Interviewer: The target is a cysteine methyltransferase from Gryllotalpicola: MLPAHGLRAGRRDQLRRHHRQARPVSRAADNDRRGLREYEAAGQFEADAFAEAVLDIVAQIPPGLVMSYGGIAAELGSRASRQVGKVMAHYGSEVPWWRVVHSDGRPADGHEDEALASYRAEGTPLRHSPSGYRIAMRDATWRR

The starting antibody Fv, numbered sequentially along each chain, is: VH: QVQLQESGPGLVKPSQTLSLTCSFSGFSVSDPRFVVGWIRQPSGKGLEWLAYIQYVPPGYYNPSLKSRLTISKDTSKNQVSLKITSVTAADTAVYFCARVRLGRFDYWGQGTLVTVSS VL: DIQMTQSTSSLSASVGDRVTITCRASQRIDGFLAWYQQKPGKAVKLLIYYASNLQSGVPSRFSGSGSGTDYTLTISSLQQEDFATYFCQQYYYFPPTFGQGTKLEIK

Backbone model:
Amino acid sequence: MLPAHGLRAGRRDQLRRHHRQARPVSRAADNDRRGLREYEAAGQFEADAFAEAVLDIVAQIPPGLVMSYGGIAAELGSRASRQVGKVMAHYGSEVPWWRVVHSDGRPADGHEDEALASYRAEGTPLRHSPSGYRIAMRDATWRR
Amino acid sequence: QVQLQESGPGLVKPSQTLSLTCSFSGFSVSDPRFVVGWIRQPSGKGLEWLAYIQYVPPGYYNPSLKSRLTISKDTSKNQVSLKITSVTAADTAVYFCARVRLGRFDYWGQGTLVTVSS
Amino acid sequence: DIQMTQSTSSLSASVGDRVTITCRASQRIDGFLAWYQQKPGKAVKLLIYYASNLQSGVPSRFSGSGSGTDYTLTISSLQQEDFATYFCQQYYYFPPTFGQGTKLEIK
Repeated sequence: MLPAHGLRAGRRDQLRRHHRQARPVSRAADNDRRGLREYEAAGQFEADAFAEAVLDIVAQIPPGLVMSYGGIAAELGSRASRQVGKVMAHYGSEVPWWRVVHSDGRPADGHEDEALASYRAEGTPLRHSPSGYRIAMRDATWRR
Repeated sequence: QVQLQESGPGLVKPSQTLSLTCSFSGFSVSDPRFVVGWIRQPSGKGLEWLAYIQYVPPGYYNPSLKSRLTISKDTSKNQVSLKITSVTAADTAVYFCARVRLGRFDYWGQGTLVTVSS
Repeated sequence: DIQMTQSTSSLSASVGDRVTITCRASQRIDGFLAWYQQKPGKAVKLLIYYASNLQSGVPSRFSGSGSGTDYTLTISSLQQEDFATYFCQQYYYFPPTFGQGTKLEIK
């Protein structure tokens, strides 16, 4: 599973995916947002600062709950949900990556079967879909 | 301060199972932000990554060794353990545990030598 | 697996020298490259991450550069405590892999 190291995949079987006091605090969030503005103004990804902030949020998502890529970006004061996806693709194996999903309830692309075991173990609300299953986002989205 | 310390048997006979333990201070194996891994170094050679584990799901393993490796954690003791089955002389090495963050190993233990010998 | 090659296994230098250690990846790793310092009996230290970023607490005489497949670690003015073995590591592809090391010895 592994998801996540290397865009070429090569980690299919080895490869692809992450409770807390919700007080990392408005001051910390303000600092993250300022750092992201500096990154955007410079035209470069501040890889470690943004990645660290994303992973810290994902690590805080409780078992049985999820956040969308866009929801994580919004927590960081950013509209860059695609950049959250890149962080998860590269570093997702370091956090409970299955708890990050698309806004329509689809699990991480290419990892649906792997994620399902974790959702069942954690009691994540699921619903049927024509393609198999989706996260029941109304019941499963973590409100911080 | 983040600190890691390895503990191992020193000497193991061929075909036995090698068991290693990593103890920590300054972070918890229950903290989902912290990932702990094992790296080894045969004498005079480079480093080889073996495995790492986050709090959930199960660990990740070097594909070339996966069938012989088991990584686990004990939250009550704040420890991570590695087992290597069916050891041979090729498994003689210094074994390190280290914390993984953003794909790299930012804090390491001092290492423990394990010799596989009859 | 991505092979990391440090073509020089041992290098002799004197205090005050400028030293460059090289590392080549078998495929492009786009800057996802770390450098480590190893001394006998001591914990390994992370020096450089993402090819050129200095880890907190590492002296500024250490620097890293490179792109694609070719990377270097430079020590601008060697100190006595810098005599050690240096390893590169890629973290772009799974599994993470290391170079064989370059031992920096006192001349």

Designer: All structures and binding outcomes here are computational predictions, and none has been measured.

Interviewer: What happens to affinity with heavy P57→E and light Y92→D? The CDR-H2 proline grazes target W98, and the CDR-L3 tyrosine rests against target H90.

Designer: Predicted affinity rises, and this candidate becomes the parent sequence. Heavy E57 has no lasting contact, but in a shifted pose light D92 forms salt bridges with target R8 and R12 and hydrogen-bonds to target H90. Charge pairing may explain the gain, though neither swap is isolated.

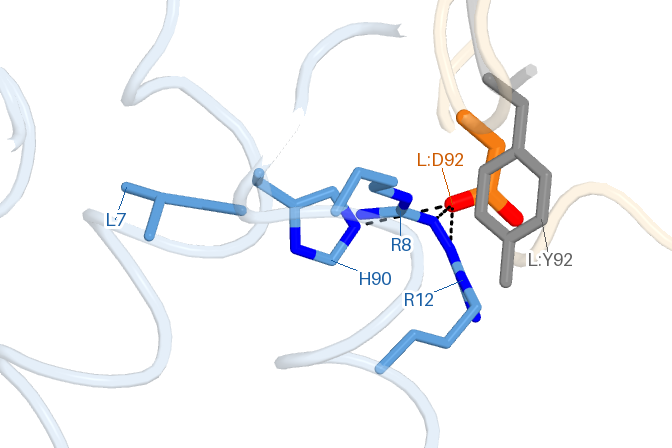
Light Y92→D near target R8, R12 and H90, with the old side chain gray, the new one orange and target residues blue. In every panel, a dashed line is a polar contact in that particular model; the text follows the consensus of the predictions, so the two can differ.

Interviewer: Would heavy V56→I with Y60→R help or hurt? In CDR-H2, the valine touches target W98, while the tyrosine meets target H5 and S93 and hydrogen-bonds to target W97.

Designer: Hurt badly, by prediction, so the parent sequence stays. No reliable pose emerges. Losing the tyrosine's ring and hydroxyl is a plausible cause, but the isoleucine could contribute.

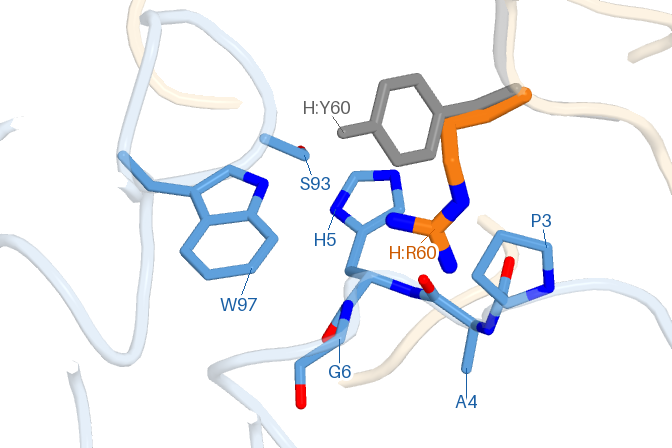
Heavy Y60→R, overlaid on the earlier pose, near target H5, S93 and W97.

Interviewer: Hypothetically, would light F32→Y, in CDR-L1 against target H90, leave this antibody worse at binding the target, or better?

Designer: Neither, in the model, and it is not kept. The pose shifts and light F94 leaves target A4, but the new ring still meets target H90. The hydroxyl seems to add little.

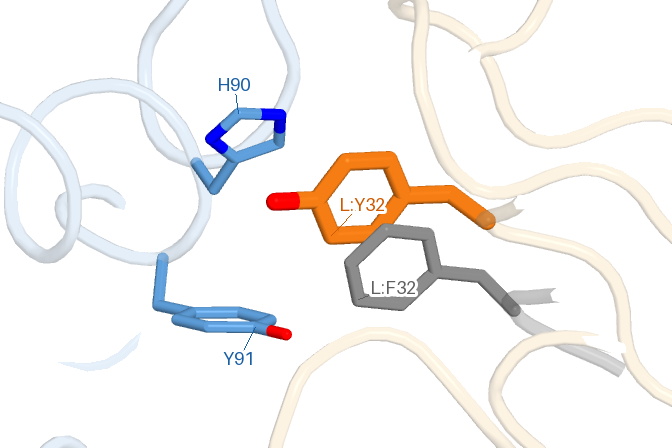
Light F32→Y beside target H90 and Y91.

Interviewer: Does heavy R101→Y with light F32→Q strengthen or weaken the complex? The CDR-H3 arginine forms salt bridges with target E52 and D56, and the phenylalanine lies against target H90.

Designer: It greatly weakens the predicted complex, leaving no trustworthy pose, and is dropped. Removing both a positive charge facing an acidic helix and a ring against histidine probably costs too much.

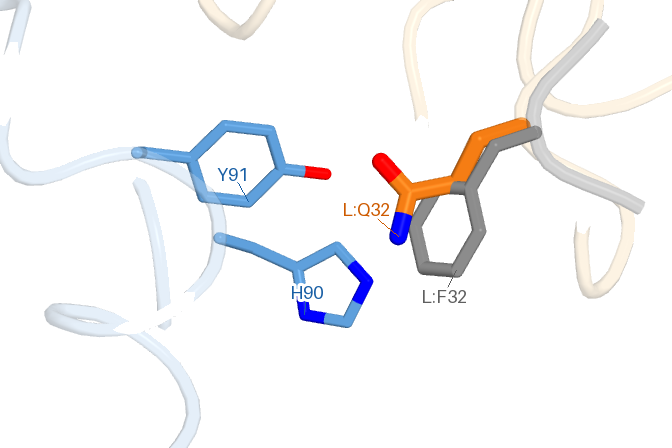
Light F32→Q, overlaid on the earlier pose, beside target H90 and Y91.

Interviewer: Heavy L102 in CDR-H3 touches target A51 and Y91, and its backbone hydrogen-bonds to target E94. Does L102→W retain, exceed or fall short of the parent sequence's binding?

Designer: It is predicted to fall far short, so leucine stays. There is no dependable pose, but the indole is probably too bulky for this space between target helices.

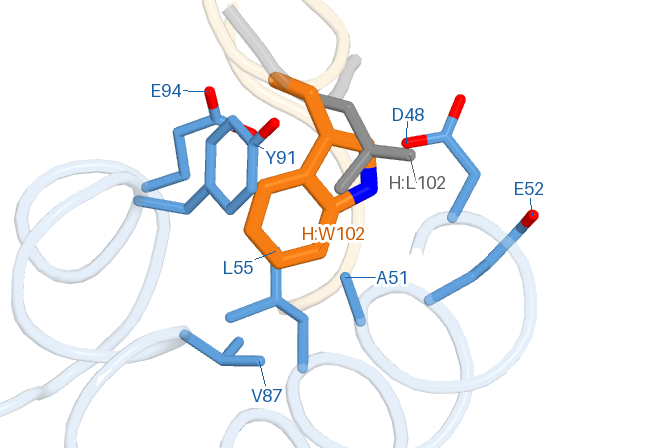
Heavy L102→W, overlaid on the earlier pose, among target A51, L55, Y91 and E94.

Interviewer: Do heavy V100→L and R101→I give the target a stronger partner? The valine only brushes target E94, while the arginine pairs with target E52 and D56.

Designer: No, a weaker one is expected, and neither swap is kept. The pose is uncertain. Both candidates lacking this arginine lose ground, suggesting its charge matters in this parent sequence, though each carries a second swap.

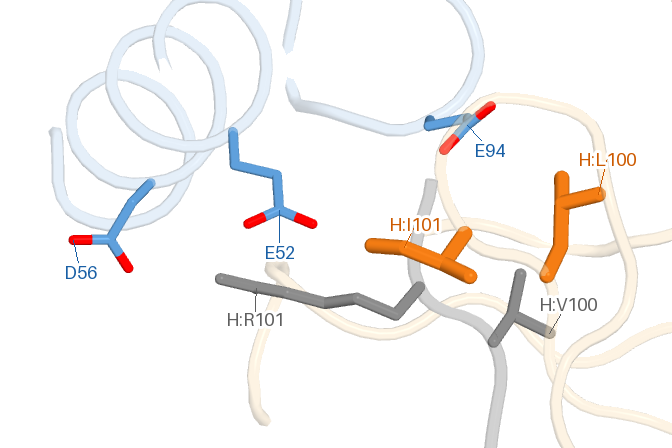
Heavy V100→L and R101→I near target E52, D56 and E94.

Interviewer: What happens to affinity with light Y93→K? This CDR-L3 tyrosine leans on target R12.

Designer: Computed affinity rises, and the swap joins the parent sequence. The lysine finds no steady partner. As the pose shifts, heavy Y52 gains packing against target S93 and light F94 leaves target A4, but these contacts do not clearly explain the gain.

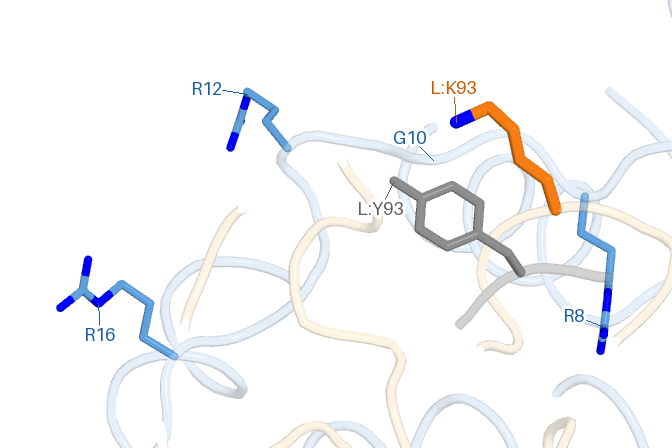
Light Y93→K near target R8, R12 and R16.

Interviewer: Would heavy E57→Y with L102→Y help or hurt? The glutamate skims target W98, and the leucine nestles against target A51, L55 and Y91.

Designer: Hurt severely, in the prediction, so both are discarded. No convincing pose appears. Together with the tryptophan result, this suggests that heavy 102 lacks room for a large ring, although the other swap may share the blame.

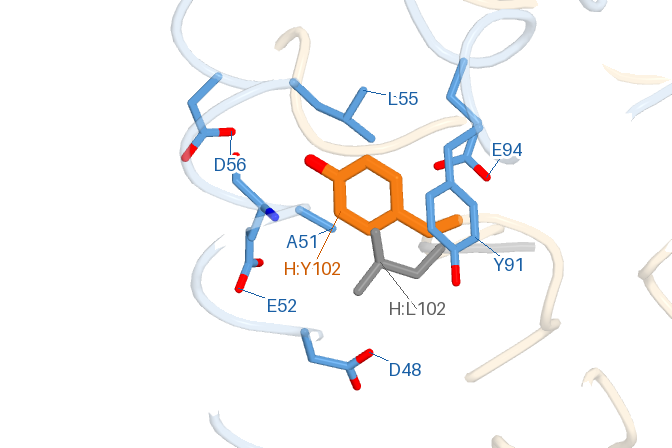
Heavy L102→Y, overlaid on the earlier pose, among target A51, L55 and Y91.

Interviewer: Would the antibody be a worse binder with heavy V56→E and G59→N, or a better one? The valine contacts target W98, and the glycine, also in CDR-H2, has no regular partner.

Designer: Much worse, as modelled, and the parent sequence stands. Glycine may allow a loop shape that asparagine disfavors, but with two swaps and no reliable pose, the cause remains open.

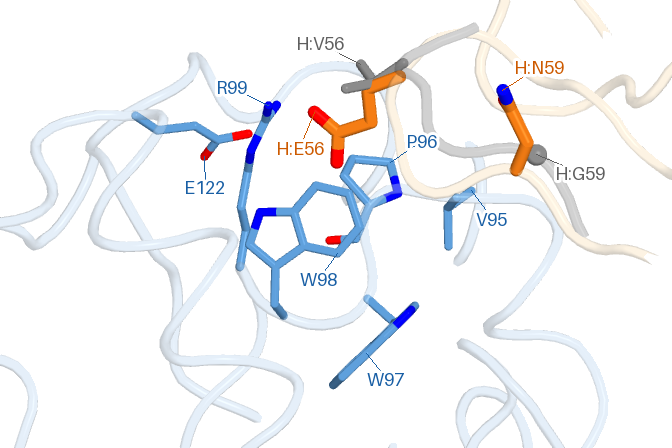
Heavy V56→E and G59→N, overlaid on the earlier pose, near target W97, W98 and R99.

Interviewer: Does heavy V56→Y with light S52→W strengthen or weaken the complex? The valine sits on target W98, while the CDR-L2 serine makes no steady contact.

Designer: It weakens the modelled complex and is set aside. In a shifted pose, the tyrosine reaches target P63, P96, W98 and R99, and the tryptophan meets target R37, E40 and A41. Accommodating these rings may disturb the overall fit despite the added contact.

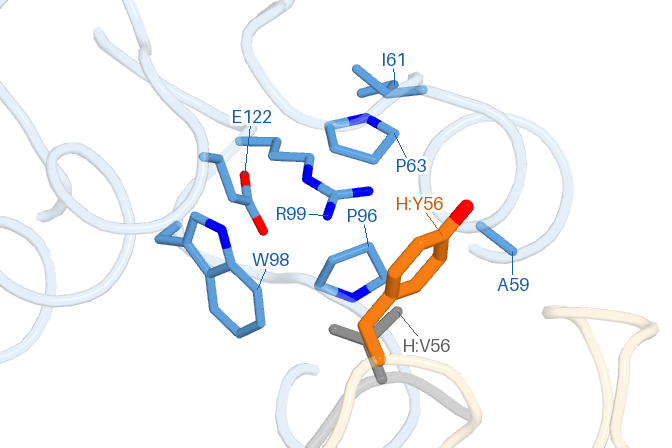
Heavy V56→Y among target P63, P96, W98 and R99.

Interviewer: Does heavy Y52→F with light S52→Y retain, exceed or fall short of the parent sequence's binding? The CDR-H2 tyrosine touches and hydrogen-bonds to target S93, and the light serine is unengaged.

Designer: It falls short in the prediction and is not kept. The pose moves, heavy F52 loses hold of the target, and light Y52 touches target A41. The missing hydroxyl is a likely cost, although both candidates with a ring at light 52 also fare worse.

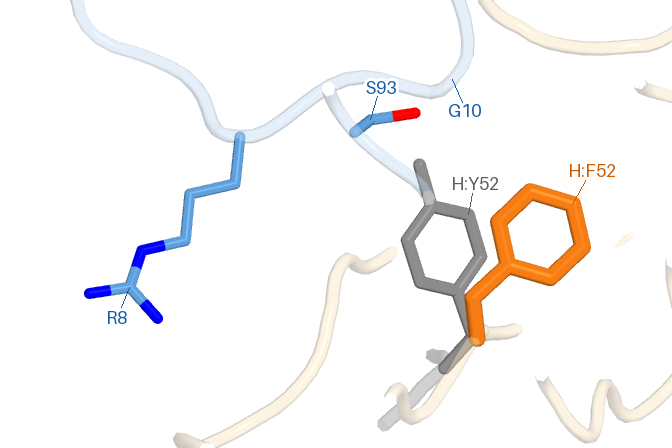
Heavy Y52→F near target R8, G10 and S93.

Interviewer: Light Y91 in CDR-L3 lies against the target's own Y91. Does light Y91→S make a stronger partner?

Designer: No, a far weaker one by prediction, so tyrosine stays. The serine only grazes target M1. In the altered pose, light F32 meets target Y91 and light F94 meets target M1 and L2, apparently without making up for the lost aromatic pairing.

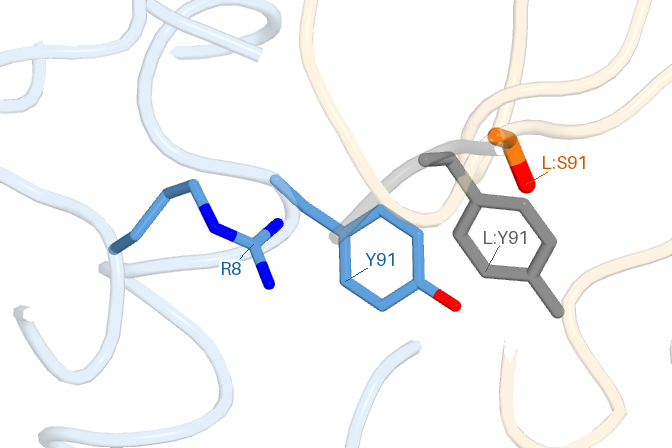
Light Y91→S near target R8 and Y91.

Interviewer: What happens to affinity with heavy D31→S, at a CDR-H1 position with no stable target contact?

Designer: Predicted affinity rises sharply, giving a new parent sequence. Serine makes no steady contact either, but the pose shifts and heavy R33 gains salt bridges to target E52 and D56, plus packing against target L55. Heavy R101 gives up its bridge to target D56 and its packing on target E52. Removing the aspartate may free heavy R33 or ease repulsion from the acidic helix.

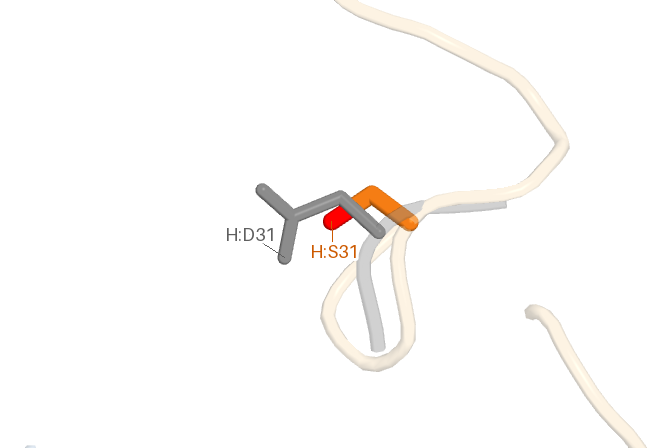
Heavy D31→S, with no target residue close enough to draw.

Interviewer: Would heavy V56→E with light F32→Y help or hurt? The valine now touches target P96 and W98, and the phenylalanine touches target H90.

Designer: Help, according to the model, and both enter the parent sequence. The pose adjusts, both positions keep their packing, and the glutamate adds a salt bridge to target R99, despite the like charge of target E122 nearby. That bridge plausibly helps, since light F32→Y alone is neutral in an earlier background. It also casts suspicion on heavy G59→N in the other candidate with this glutamate.

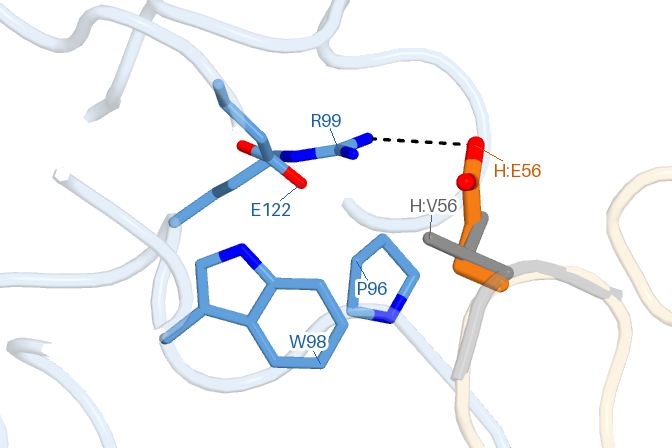
Heavy V56→E among target P96, W98, R99 and E122.

Interviewer: With heavy Q54→G, would the antibody be worse at holding the target, or better? This CDR-H2 glutamine lies along target E94 and V95 and hydrogen-bonds to the latter's backbone.

Designer: Neither, as computed, so the parent sequence is unchanged. The pose shifts and glycine holds none of those contacts. Why their loss costs so little is unclear.

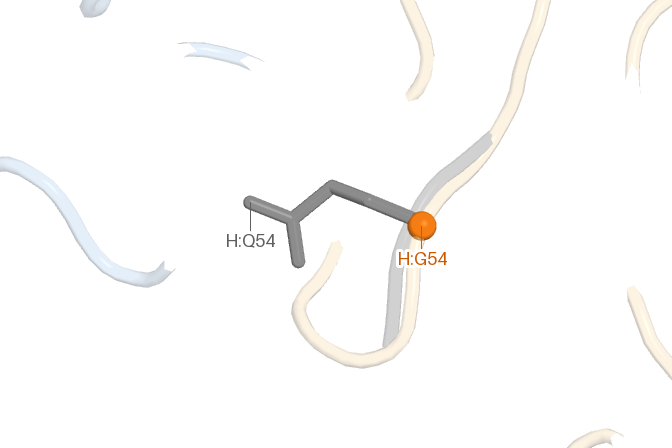
Heavy Q54→G, with the old binder overlaid on the new pose and no target residue close enough to draw.

Interviewer: Does heavy R33→Y with light Y50→F strengthen or weaken the complex? The arginine bridges target E52 and D56 and touches target L55 and A59. The CDR-L2 tyrosine rests on target Q44.

Designer: It weakens the predicted complex greatly and is rejected. No credible pose remains. Losing the salt bridges seems the likelier cause, though the lost light-chain hydroxyl cannot be excluded.

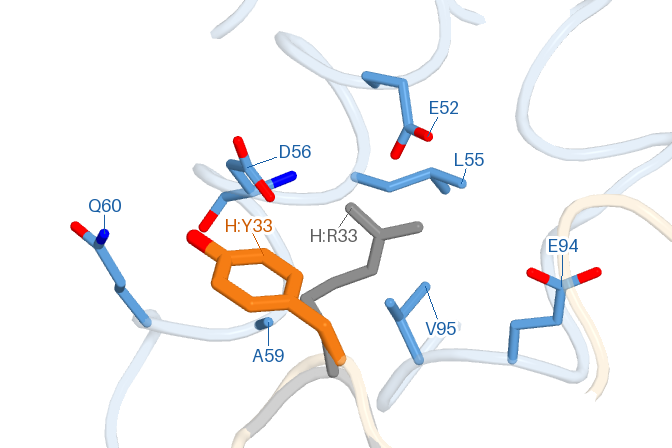
Heavy R33→Y, overlaid on the earlier pose, near target E52, L55, D56 and A59.

Interviewer: Which candidate comes out best overall?

Designer: The one carrying heavy D31→S, V56→E and P57→E with light F32→Y, Y92→D and Y93→K. It is predicted to bind far better than the start, with a confidently modelled interface: VH: QVQLQESGPGLVKPSQTLSLTCSFSGFSVSSPRFVVGWIRQPSGKGLEWLAYIQYEEPGYYNPSLKSRLTISKDTSKNQVSLKITSVTAADTAVYFCARVRLGRFDYWGQGTLVTVSS VL: DIQMTQSTSSLSASVGDRVTITCRASQRIDGYLAWYQQKPGKAVKLLIYYASNLQSGVPSRFSGSGSGTDYTLTISSLQQEDFATYFCQQYDKFPPTFGQGTKLEIK

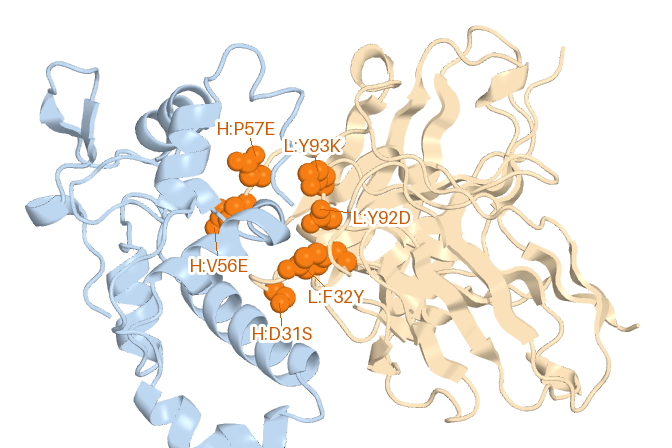
The final complex, with the target pale blue, the binder pale orange and side chains that differ from the start as orange spheres.

Interviewer: What does this target want from a binder?

Designer: The predictions favor positive charge along its acidic helix: heavy R33 against target E52 and D56, and heavy R104 against target D48, with serine rather than aspartate at heavy 31. They favor leucine at heavy 102, where the loop backbone hydrogen-bonds to target E94, and aromatic rings at light 32 and 91 against target H90 and Y91.

Paired swaps give less certain support to tyrosines at heavy 52 and 60, hydrogen-bonding to target S93 and W97, and glutamate at heavy 56 facing target R99. The same goes for light D92, which ends up keeping only its hydrogen bond to target H90.

The predictions argue against large rings at heavy 102, shrinking light 91 to serine, and removing arginines while they pair with the acidic helix. They also suggest caution about replacing heavy G59 or adding bulk at light 52 just to gain contact.